Shaping a nanobody against a response regulator receiver domain

How can one binder suit a surface where oily side chains, open backbone groups and charges of both signs lie close together? That is the problem posed by this site on a response regulator receiver domain-containing protein. Covering nonpolar surface is generally favorable, but a polar group that gives up its water needs a new partner.

Target sequence: MTGSKILIVEDEADHGVELKRILERNGHKVLGPAPDCSSALEILWRERPDFAFVDTHLGSETCEAVLEECEKQDVPVIITTSMNLGTPGFIGTRSSIGKPLAEDEVNTAVLRLSA

Starting nanobody: QVQLVESGGGLVQAGGSLRLSCAASGRTASLLAMGWYRQAPGKQRELVAAIYRDGSTEYGDFVKGRFTISRGNAKNTVYLQMNSLSVEDTAVYYCAAGKYYILGGDLSDDSAMDYWGQGTQVTVSS

Here is the predicted structure of the unmutated complex.
């Protein structure tokens, strides 16, 4: 009723379920988790989310098409895992590789993008 | 595509103040953060200040309360108010903007930014 509509793109089921629990506990509606690029794109074509959490490691693929579609629809993207610096089409960071999800970090990200 | 244009740089005496401006144009609706980095000769580029959509901010450790980032009425312009300037603040100052938020990360790593201005020189004389 008062929360945001949030897409999760994540192929690791335990991570997707935990993120979904955090977001739903905080009043958000979750689309997905979408385990691959094609299912994420199908959701985006059907329903525009307010935000998307995107894991850049979807098995052996990089999901540049999902990021491009989010940009096309003006959907803000929160990257949930770090990438190597300099990887074309994706942002690298040192601080998020392999970290467990922290509810405070999730909530902060949503707040910072809510304007 | 987003274009960033800086202005306001120049020569200033130590202890003085300067205000930098950065105007963004193009597809600015996708931007999640805007800010300022600086690079002095022989040094790596470092975060000065950044501001997120919700108005929250990050500052480089060297700022120590001397600089303030703010956003203009149109949201596509950011300002850097620099007070109490010293010779160590002499550098090229770059406007930057990013379109992704890194969960658990921060903006101290300039690879988080996707768009860069040409830079504006700030020179502080003693």
């Amino acid at each position: 009723m008062t929360g945001s509509k949030i897409l999760i793109v994540e192929d690791e089921a335990d991570h997707g379920v935990e993120l979904k629990r955090i977001l739903e506990r905080n009043g958000h509606k979750v689309l997905g988790p979408a385990p691959d690029c094609s299912s994420a794109l199908e959701i985006l074509w059907r329903e525009r989310p307010d935000f998307a959490f995107v894991d850049t490691h979807l098995g052996s693929e990089t999901c540049e098409a999902v990021l491009e579609e989010c940009e096309k629809q003006d959907v803000p993207v929160i990257i949930t895992t770090s990438m190597n610096l300099g990887t074309p089409g994706f942002i690298g960071t040192r601080s998020s590789i392999g970290k467990p999800l922290a509810e405070d970090e999730v909530n902060t990200a949503v707040l910072r993008l809510s304007a | 595509q987003v274009q960033l244009v800086e202005s306001g740089g120049g020569l200033v005496q130590a202890g003085g103040s300067l205000r930098l401006s950065c105007a963004a144009s193009g597809r600015t609706a996708s931007l999640l953060a805007m800010g300022w980095y600086r690079q002095a000769p022989g040094k790596q580029r470092e975060l000065v200040a950044a501001i997120y959509r919700d108005g929250s901010t990050e500052y480089g450790d060297f700022v120590k309360g001397r600089f303030t980032i703010s956003r203009g009425n149109a949201k596509n312009t950011v300002y850097l108010q620099m007070n109490s300037l010293s010779v160590e603040d002499t550098a090229v100052y770059y406007c930057a903007a990013g379109k992704y938020y890194i969960l658990g990360g921060d903006l101290s790593d300039d690879s988080a930014m996707d768009y860069w201005g040409q830079g504006t020189q700030v020179t502080v004389s003693s």

All structures and effects described here come from computation, and none has been measured in an experiment. Numbering runs sequentially along each chain and follows no antibody scheme. Each step makes replacements in the binding loops (CDR1, CDR2 and CDR3) of the working design, meaning the best nanobody so far.

Q: Step 1 changes Tyr52 to Glu in CDR2, with Ile102 to Trp and Leu103 to Asn in CDR3. What happens?

A: The variant comes out far behind in the prediction. Originally Tyr52 rests against target Arg112, Ile102 against target Ile79, and Leu103 among target Ile78, Thr80, Glu105 and Val106. The variant has no reliable placement, so its contacts are unknown. A polar Asn in a largely oily spot may contribute, but the three effects cannot be separated.

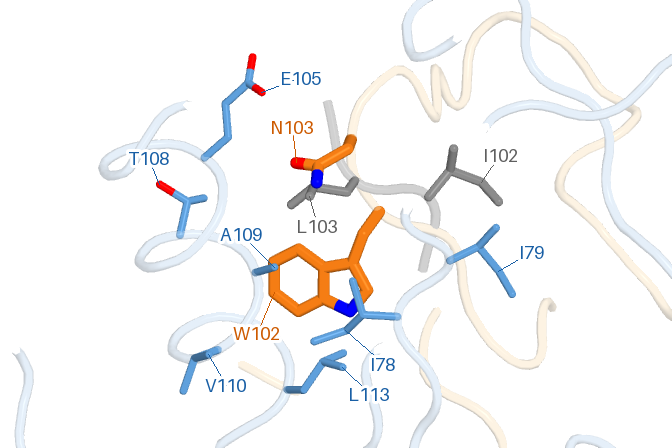
Leu103 to Asn and Ile102 to Trp are overlaid on the earlier pose, with old side chains gray, new ones orange, and target residues including Ile78, Ile79 and Glu105 blue. Here and below, any dashes link polar atoms that lie close in one sampled model; the text goes by what most predictions agree on, which may be fewer bonds.

Q: What does Tyr101 to Trp in CDR3 do in step 2?

A: It is predicted to be strongly deleterious. Trp keeps the backbone hydrogen bonds to target Val77 and Ile79, but loses tyrosine's hydrogen bond to target Arg112 and its contact with target Leu113. Binder Asp54 also lets go of target Leu111 and Arg112. The larger ring, which lacks a hydroxyl, seems to disturb the neighboring loop.

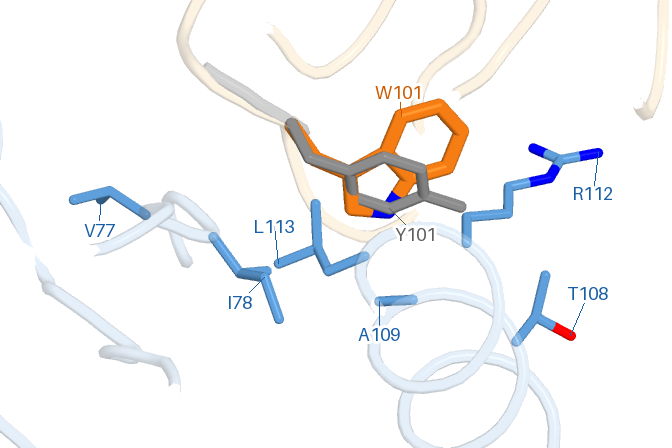
Tyr101 to Trp is shown with target Ile78, Ala109, Arg112 and Leu113.

Q: Step 3 takes Ser56 to Pro in CDR2. How does the complex respond?

A: The replacement is predicted to destabilize it. Serine's hydrogen bond to target Arg112 becomes simple packing. Binder Asp54 gains a salt bridge to that arginine but loses its backbone bond there and its contact with target Leu111. Binder Arg27 also gains a salt bridge, to target Glu71, yet the new charge pairs apparently do not cover the losses.

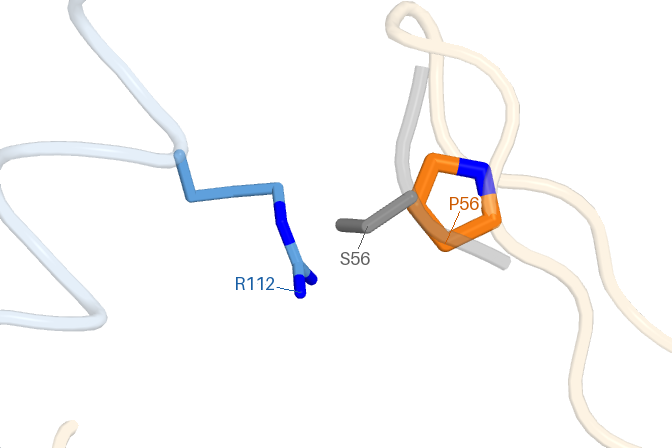
Ser56 to Pro appears beside target Arg112.

Q: How does Tyr52 to Gln fare in step 4?

A: It comes out behind in the prediction. The tyrosine ring lies against target Arg112, whereas Gln hardly reaches it. Binder Asp54 again loses its contacts, and binder Tyr101 parts from target Leu113. An aromatic face suits arginine's flat, charged end and may help position it for other partners.

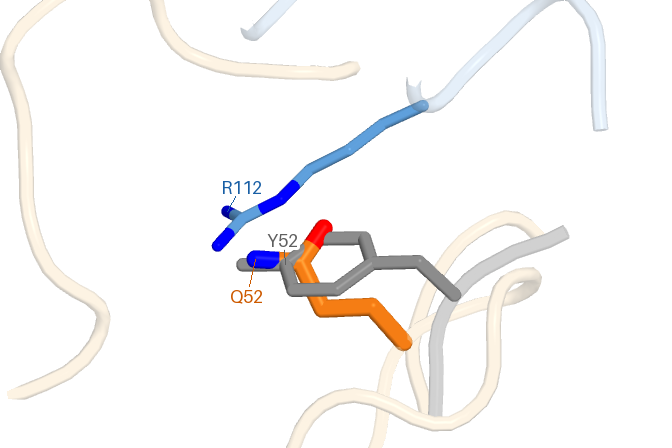
Tyr52 to Gln is drawn with target Arg112.

Q: What follows from Tyr100 to Val in CDR3, in step 5?

A: The change is predicted to be deleterious. Both side chains touch target Val77 and Ile79, but only Tyr extends to target Leu67. Valine is probably too short to cover this nonpolar patch, and a new hydrogen bond from binder Arg53 to the backbone of target Leu113 does not compensate.

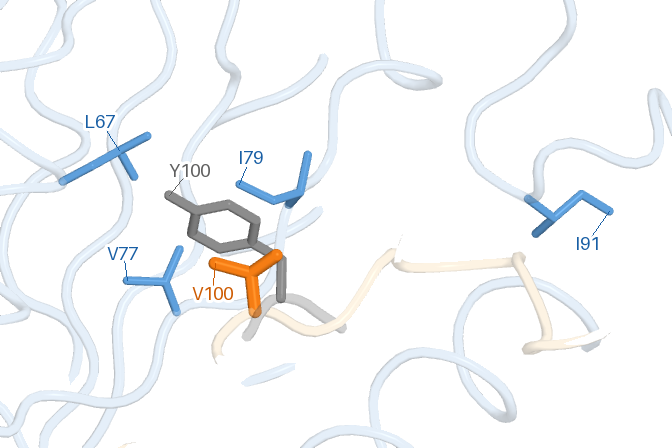
Tyr100 to Val is shown near target Leu67, Val77 and Ile79.

Q: Step 6 changes Ala29 to Pro in CDR1. What is the effect?

A: It is predicted to be neutral, and Ala stays. Alanine only grazes target Asp74, while Pro leans on target Glu71 in a shifted pose. Binder Arg27 loses its bonds to both residues, and binder Leu32 leaves target Pro76. Gains and losses may roughly cancel.

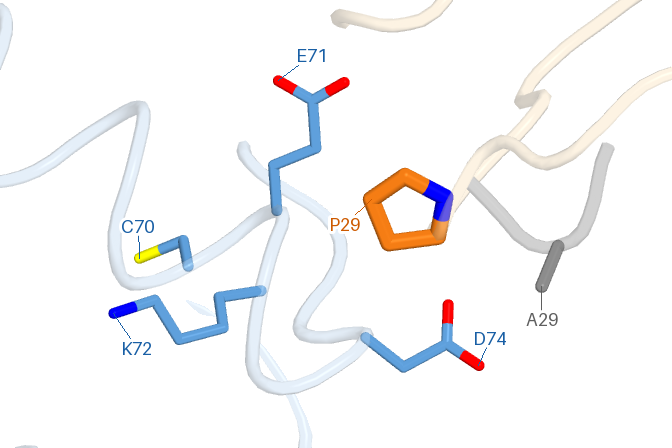
Ala29 to Pro is shown near target Glu71 and Asp74, with the old binder overlaid on the new pose.

Q: And Lys99 to Asn in CDR3, in step 7?

A: This is predicted to destabilize the complex. Lysine forms a salt bridge with target Glu71, which the shorter, uncharged Asn scarcely touches. Binder Leu32 and Asp54 lose contacts too, so the missing charge pair is a likely cause but perhaps not the only one.

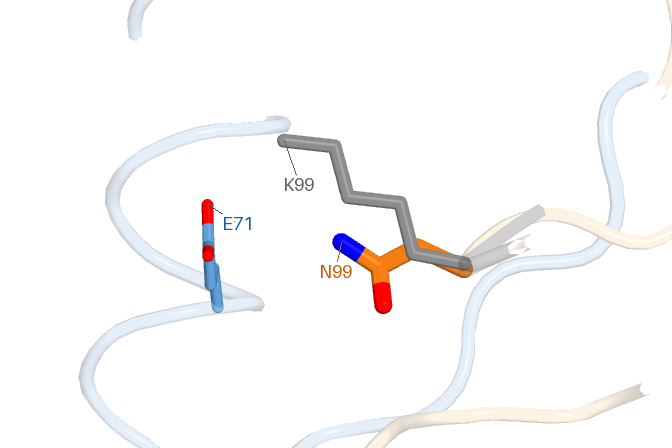
Lys99 to Asn appears with target Glu71.

Q: Step 8 takes Tyr115 to Phe in CDR3. Does the hydroxyl matter?

A: The prediction is essentially unchanged, and Tyr is retained. It only brushes target Glu71, and Phe makes no lasting contact, so there seems to be little to lose here.

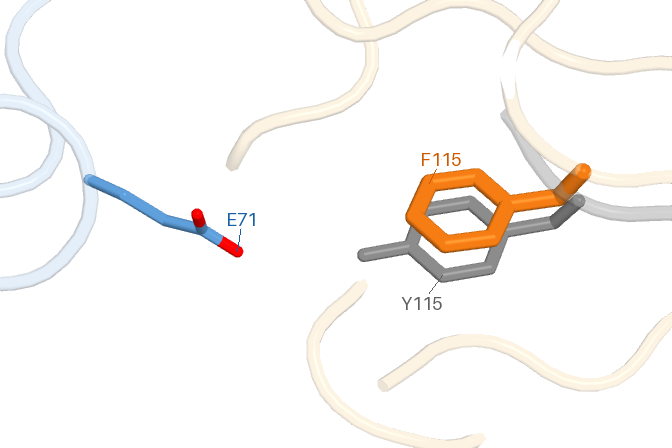
Tyr115 to Phe is drawn with target Glu71.

Q: Step 9 combines Arg53 to His in CDR2 with Tyr100 to Ile and Leu103 to Ile in CDR3. What results?

A: Together they are predicted to be severely deleterious. Beforehand, Arg53 touches target Leu113, while Tyr100 and Leu103 cover patches along the target strand from Val77 to Thr80. No dependable pose emerges afterward. Isoleucine branches close to the backbone and might fit these patches poorly, but no single replacement can be blamed.

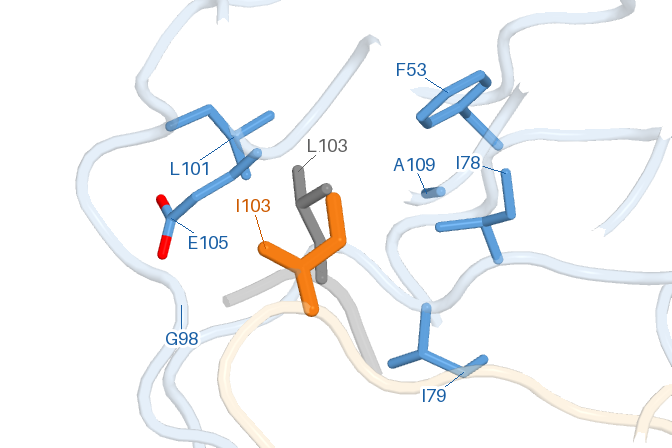
Leu103 to Ile is shown among target Ile78, Ile79, Leu101 and Glu105.

Q: What does step 10, Ile102 to Tyr in CDR3, bring?

A: It comes out ahead in the prediction, and Tyr102 enters the working design. Old and new side chains both lie against target Ile79, so the contacts do not explain the gain. A broad ring may simply cover that surface more fully.

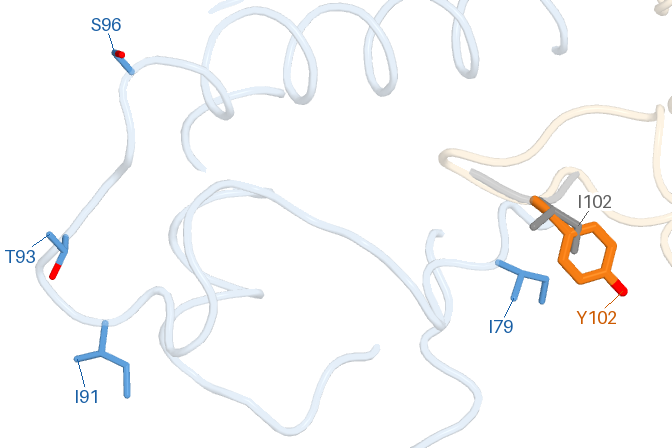
Ile102 to Tyr appears with target Ile79, Ile91 and Ser96.

Q: Step 11 changes Leu103 to Phe. How does a ring do here?

A: It is predicted to be deleterious. Phe preserves the backbone bond to target Ile79 and most of the packing, but lacks the contact with target Met83 that Leu makes in the current working design. That difference is small, and the rigid ring may also match the space less well.

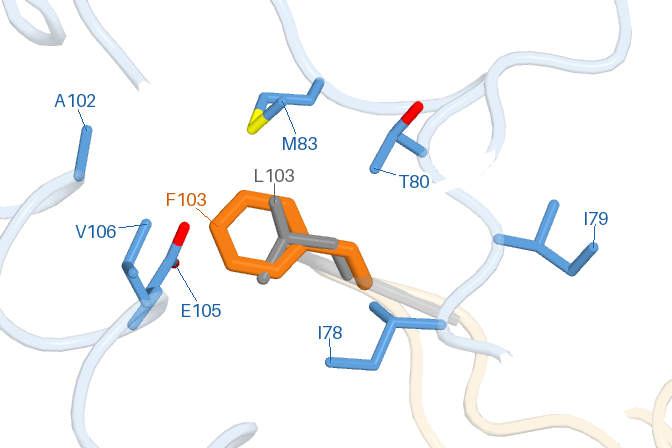
Leu103 to Phe is shown with target Ile78, Met83, Glu105 and Val106.

Q: Step 12 makes Asp54 to Tyr and Ser56 to Asp in CDR2, plus Gly104 to Pro in CDR3. Where does this variant land?

A: It falls behind the working design in the prediction. Asp56 forms a salt bridge with target Arg112, but Tyr54 only rests against that residue, giving up the backbone bond and the contact with target Leu111. Pro104, like Gly, makes little contact. The pose shifts, separating binder Tyr52 from target Arg112 and binder Leu103 from target Thr80. Any of the replacements could be responsible.

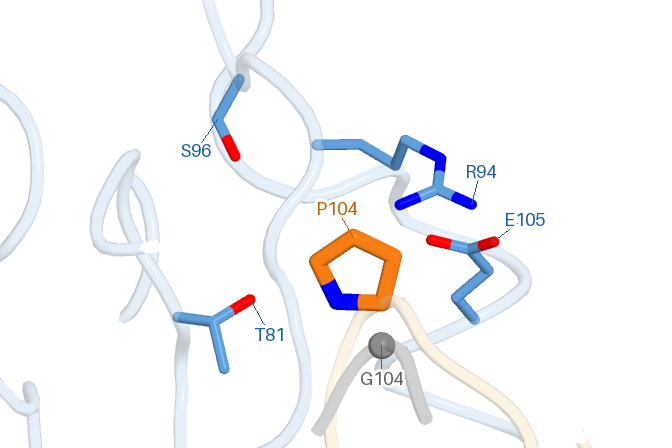
Gly104 to Pro is drawn near target Thr81, Arg94, Ser96 and Glu105.

Q: What happens with Asp54 to Asn in step 13?

A: The replacement is predicted to stabilize the complex and is carried forward. Asn keeps aspartate's contacts and adds a hydrogen bond to the backbone of target Leu111. Binder Arg53 gains a backbone bond to target Arg112 and packing against target Leu113, though binder Ser56 loses its hydrogen bond. The likely advantage is that an amide can donate a hydrogen bond to a backbone carbonyl, which a carboxylate cannot.

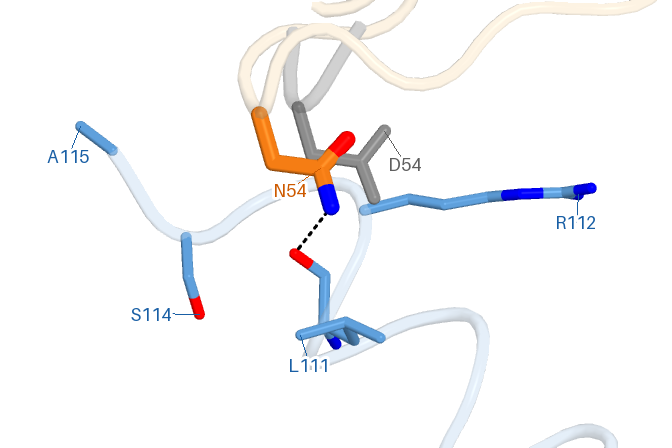
Asp54 to Asn appears beside target Leu111 and Arg112.

Q: Step 14 takes Glu58 to Asp in CDR2. What does shortening this acid do?

A: The variant comes out about level in the prediction, so Glu remains. Asp forms a salt bridge with target Arg112 where Glu has no steady contact at this stage. The cost of stripping water from the charges may offset their attraction.

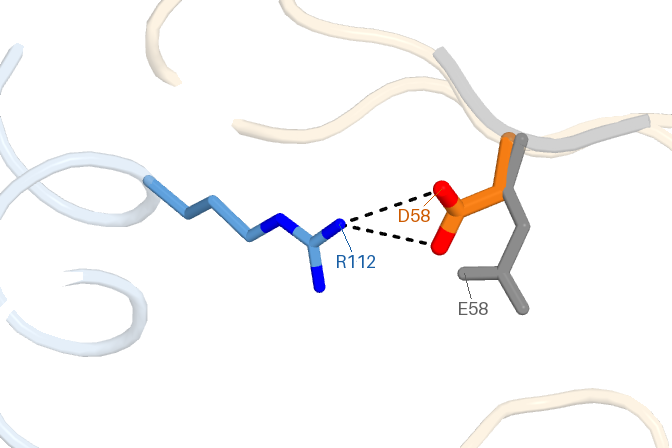
Glu58 to Asp is shown with target Arg112.

Q: How does Leu103 to Thr compare in step 15?

A: It is predicted to destabilize the complex. Thr keeps the backbone bond to target Ile79, adds a side-chain hydrogen bond to the same backbone and touches target Leu101. However, leucine's packing against target Ile78, Thr80, Glu105 and Val106 disappears. Filling this space seems to be worth more than the added polar bond.

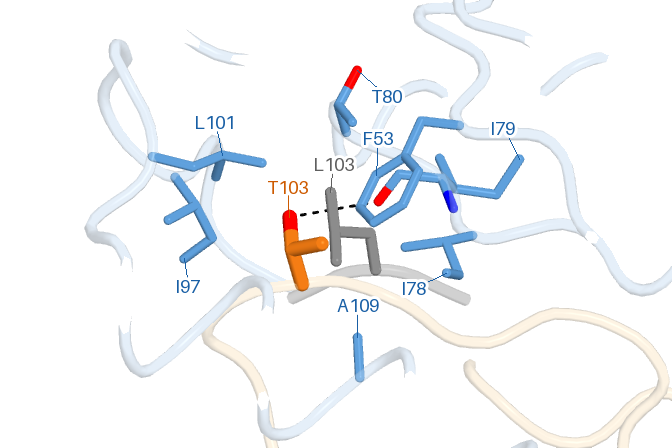
Leu103 to Thr is drawn among target Ile78, Ile79, Thr80 and Leu101.

Q: Step 16 joins Ala29 to Gly and Leu32 to Val in CDR1 with Asp114 to Ser in CDR3. What is the outcome?

A: The set is predicted to be beneficial, and all three join the working design. Val32 keeps leucine's contact with target Leu113 but not with target Pro76. Binder position 29 still only skims target Asp74, and binder position 114 has no stable contact before or after. New packing appears elsewhere, as binder Arg27, Ser30 and Arg53 meet target Glu71, Asp74 and Pro76, respectively. Smaller side chains may let the loops settle closer, though the credit cannot be divided.

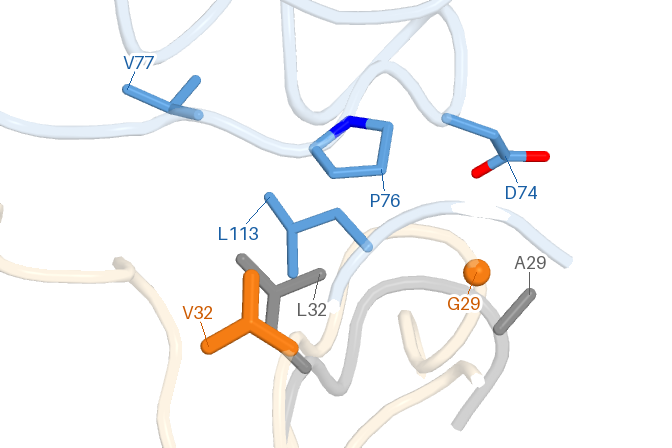
Leu32 to Val and Ala29 to Gly are shown with target Asp74, Pro76 and Leu113.

Q: What does Tyr101 to Lys do in step 17?

A: It comes out behind in the prediction. Lys retains the backbone bonds and still touches target Ile78 and Leu113. It loses the packing against target Ala109 and Arg112, and puts a positive charge near that arginine in place of a hydrogen bond. Repulsion and the missing ring probably both count, despite a new backbone hydrogen bond from binder Leu103 to target Asn84.

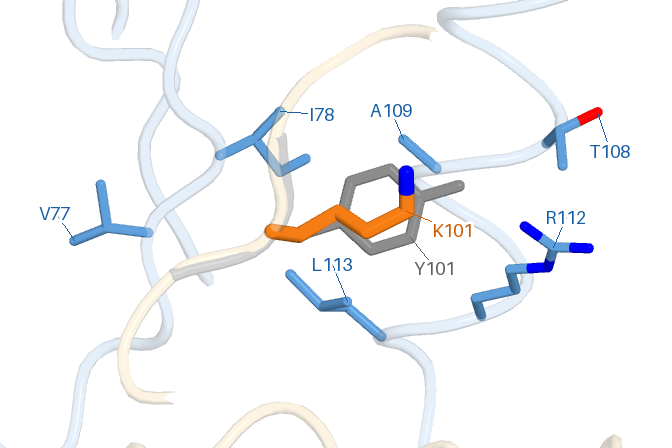
Tyr101 to Lys appears with target Ile78, Ala109, Arg112 and Leu113.

The best design overall is the one from step 16, which comes out far ahead of the start in the prediction and has a confidently modelled interface. It carries Ala29 to Gly, Leu32 to Val, Asp54 to Asn, Ile102 to Tyr and Asp114 to Ser.

Final nanobody: QVQLVESGGGLVQAGGSLRLSCAASGRTGSLVAMGWYRQAPGKQRELVAAIYRNGSTEYGDFVKGRFTISRGNAKNTVYLQMNSLSVEDTAVYYCAAGKYYYLGGDLSDDSAMSYWGQGTQVTVSS

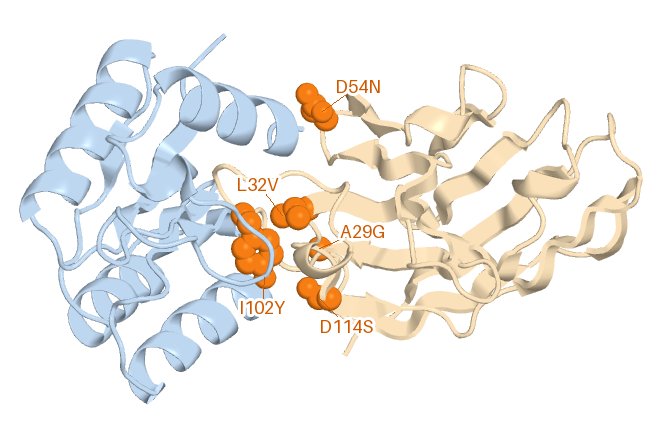
The whole final complex is shown with the target pale blue, the binder pale orange and the side chains that differ from the start as orange spheres.

The predictions favor a CDR3 whose backbone, at positions 101 and 103, pairs with target Val77 and Ile79, and whose side chains fit the surface alongside. That means a far-reaching Tyr at binder position 100, a Tyr at 101 that both packs and hydrogen bonds to target Arg112, Tyr over Ile at 102, and Leu over Phe or Thr at 103. A positive Lys at binder position 99 complements target Glu71.

Around target Arg112, the predictions favor an aromatic ring at binder position 52, an amide at 54 that can bond to the target backbone, and Ser over Pro at 56. Smaller residues at binder positions 29 and 32 are supported only as a set with Ser114. The models argue against a bulkier ring or a positive charge at binder position 101, and against trading close packing or backbone bonds for an extra salt bridge or side-chain hydrogen bond.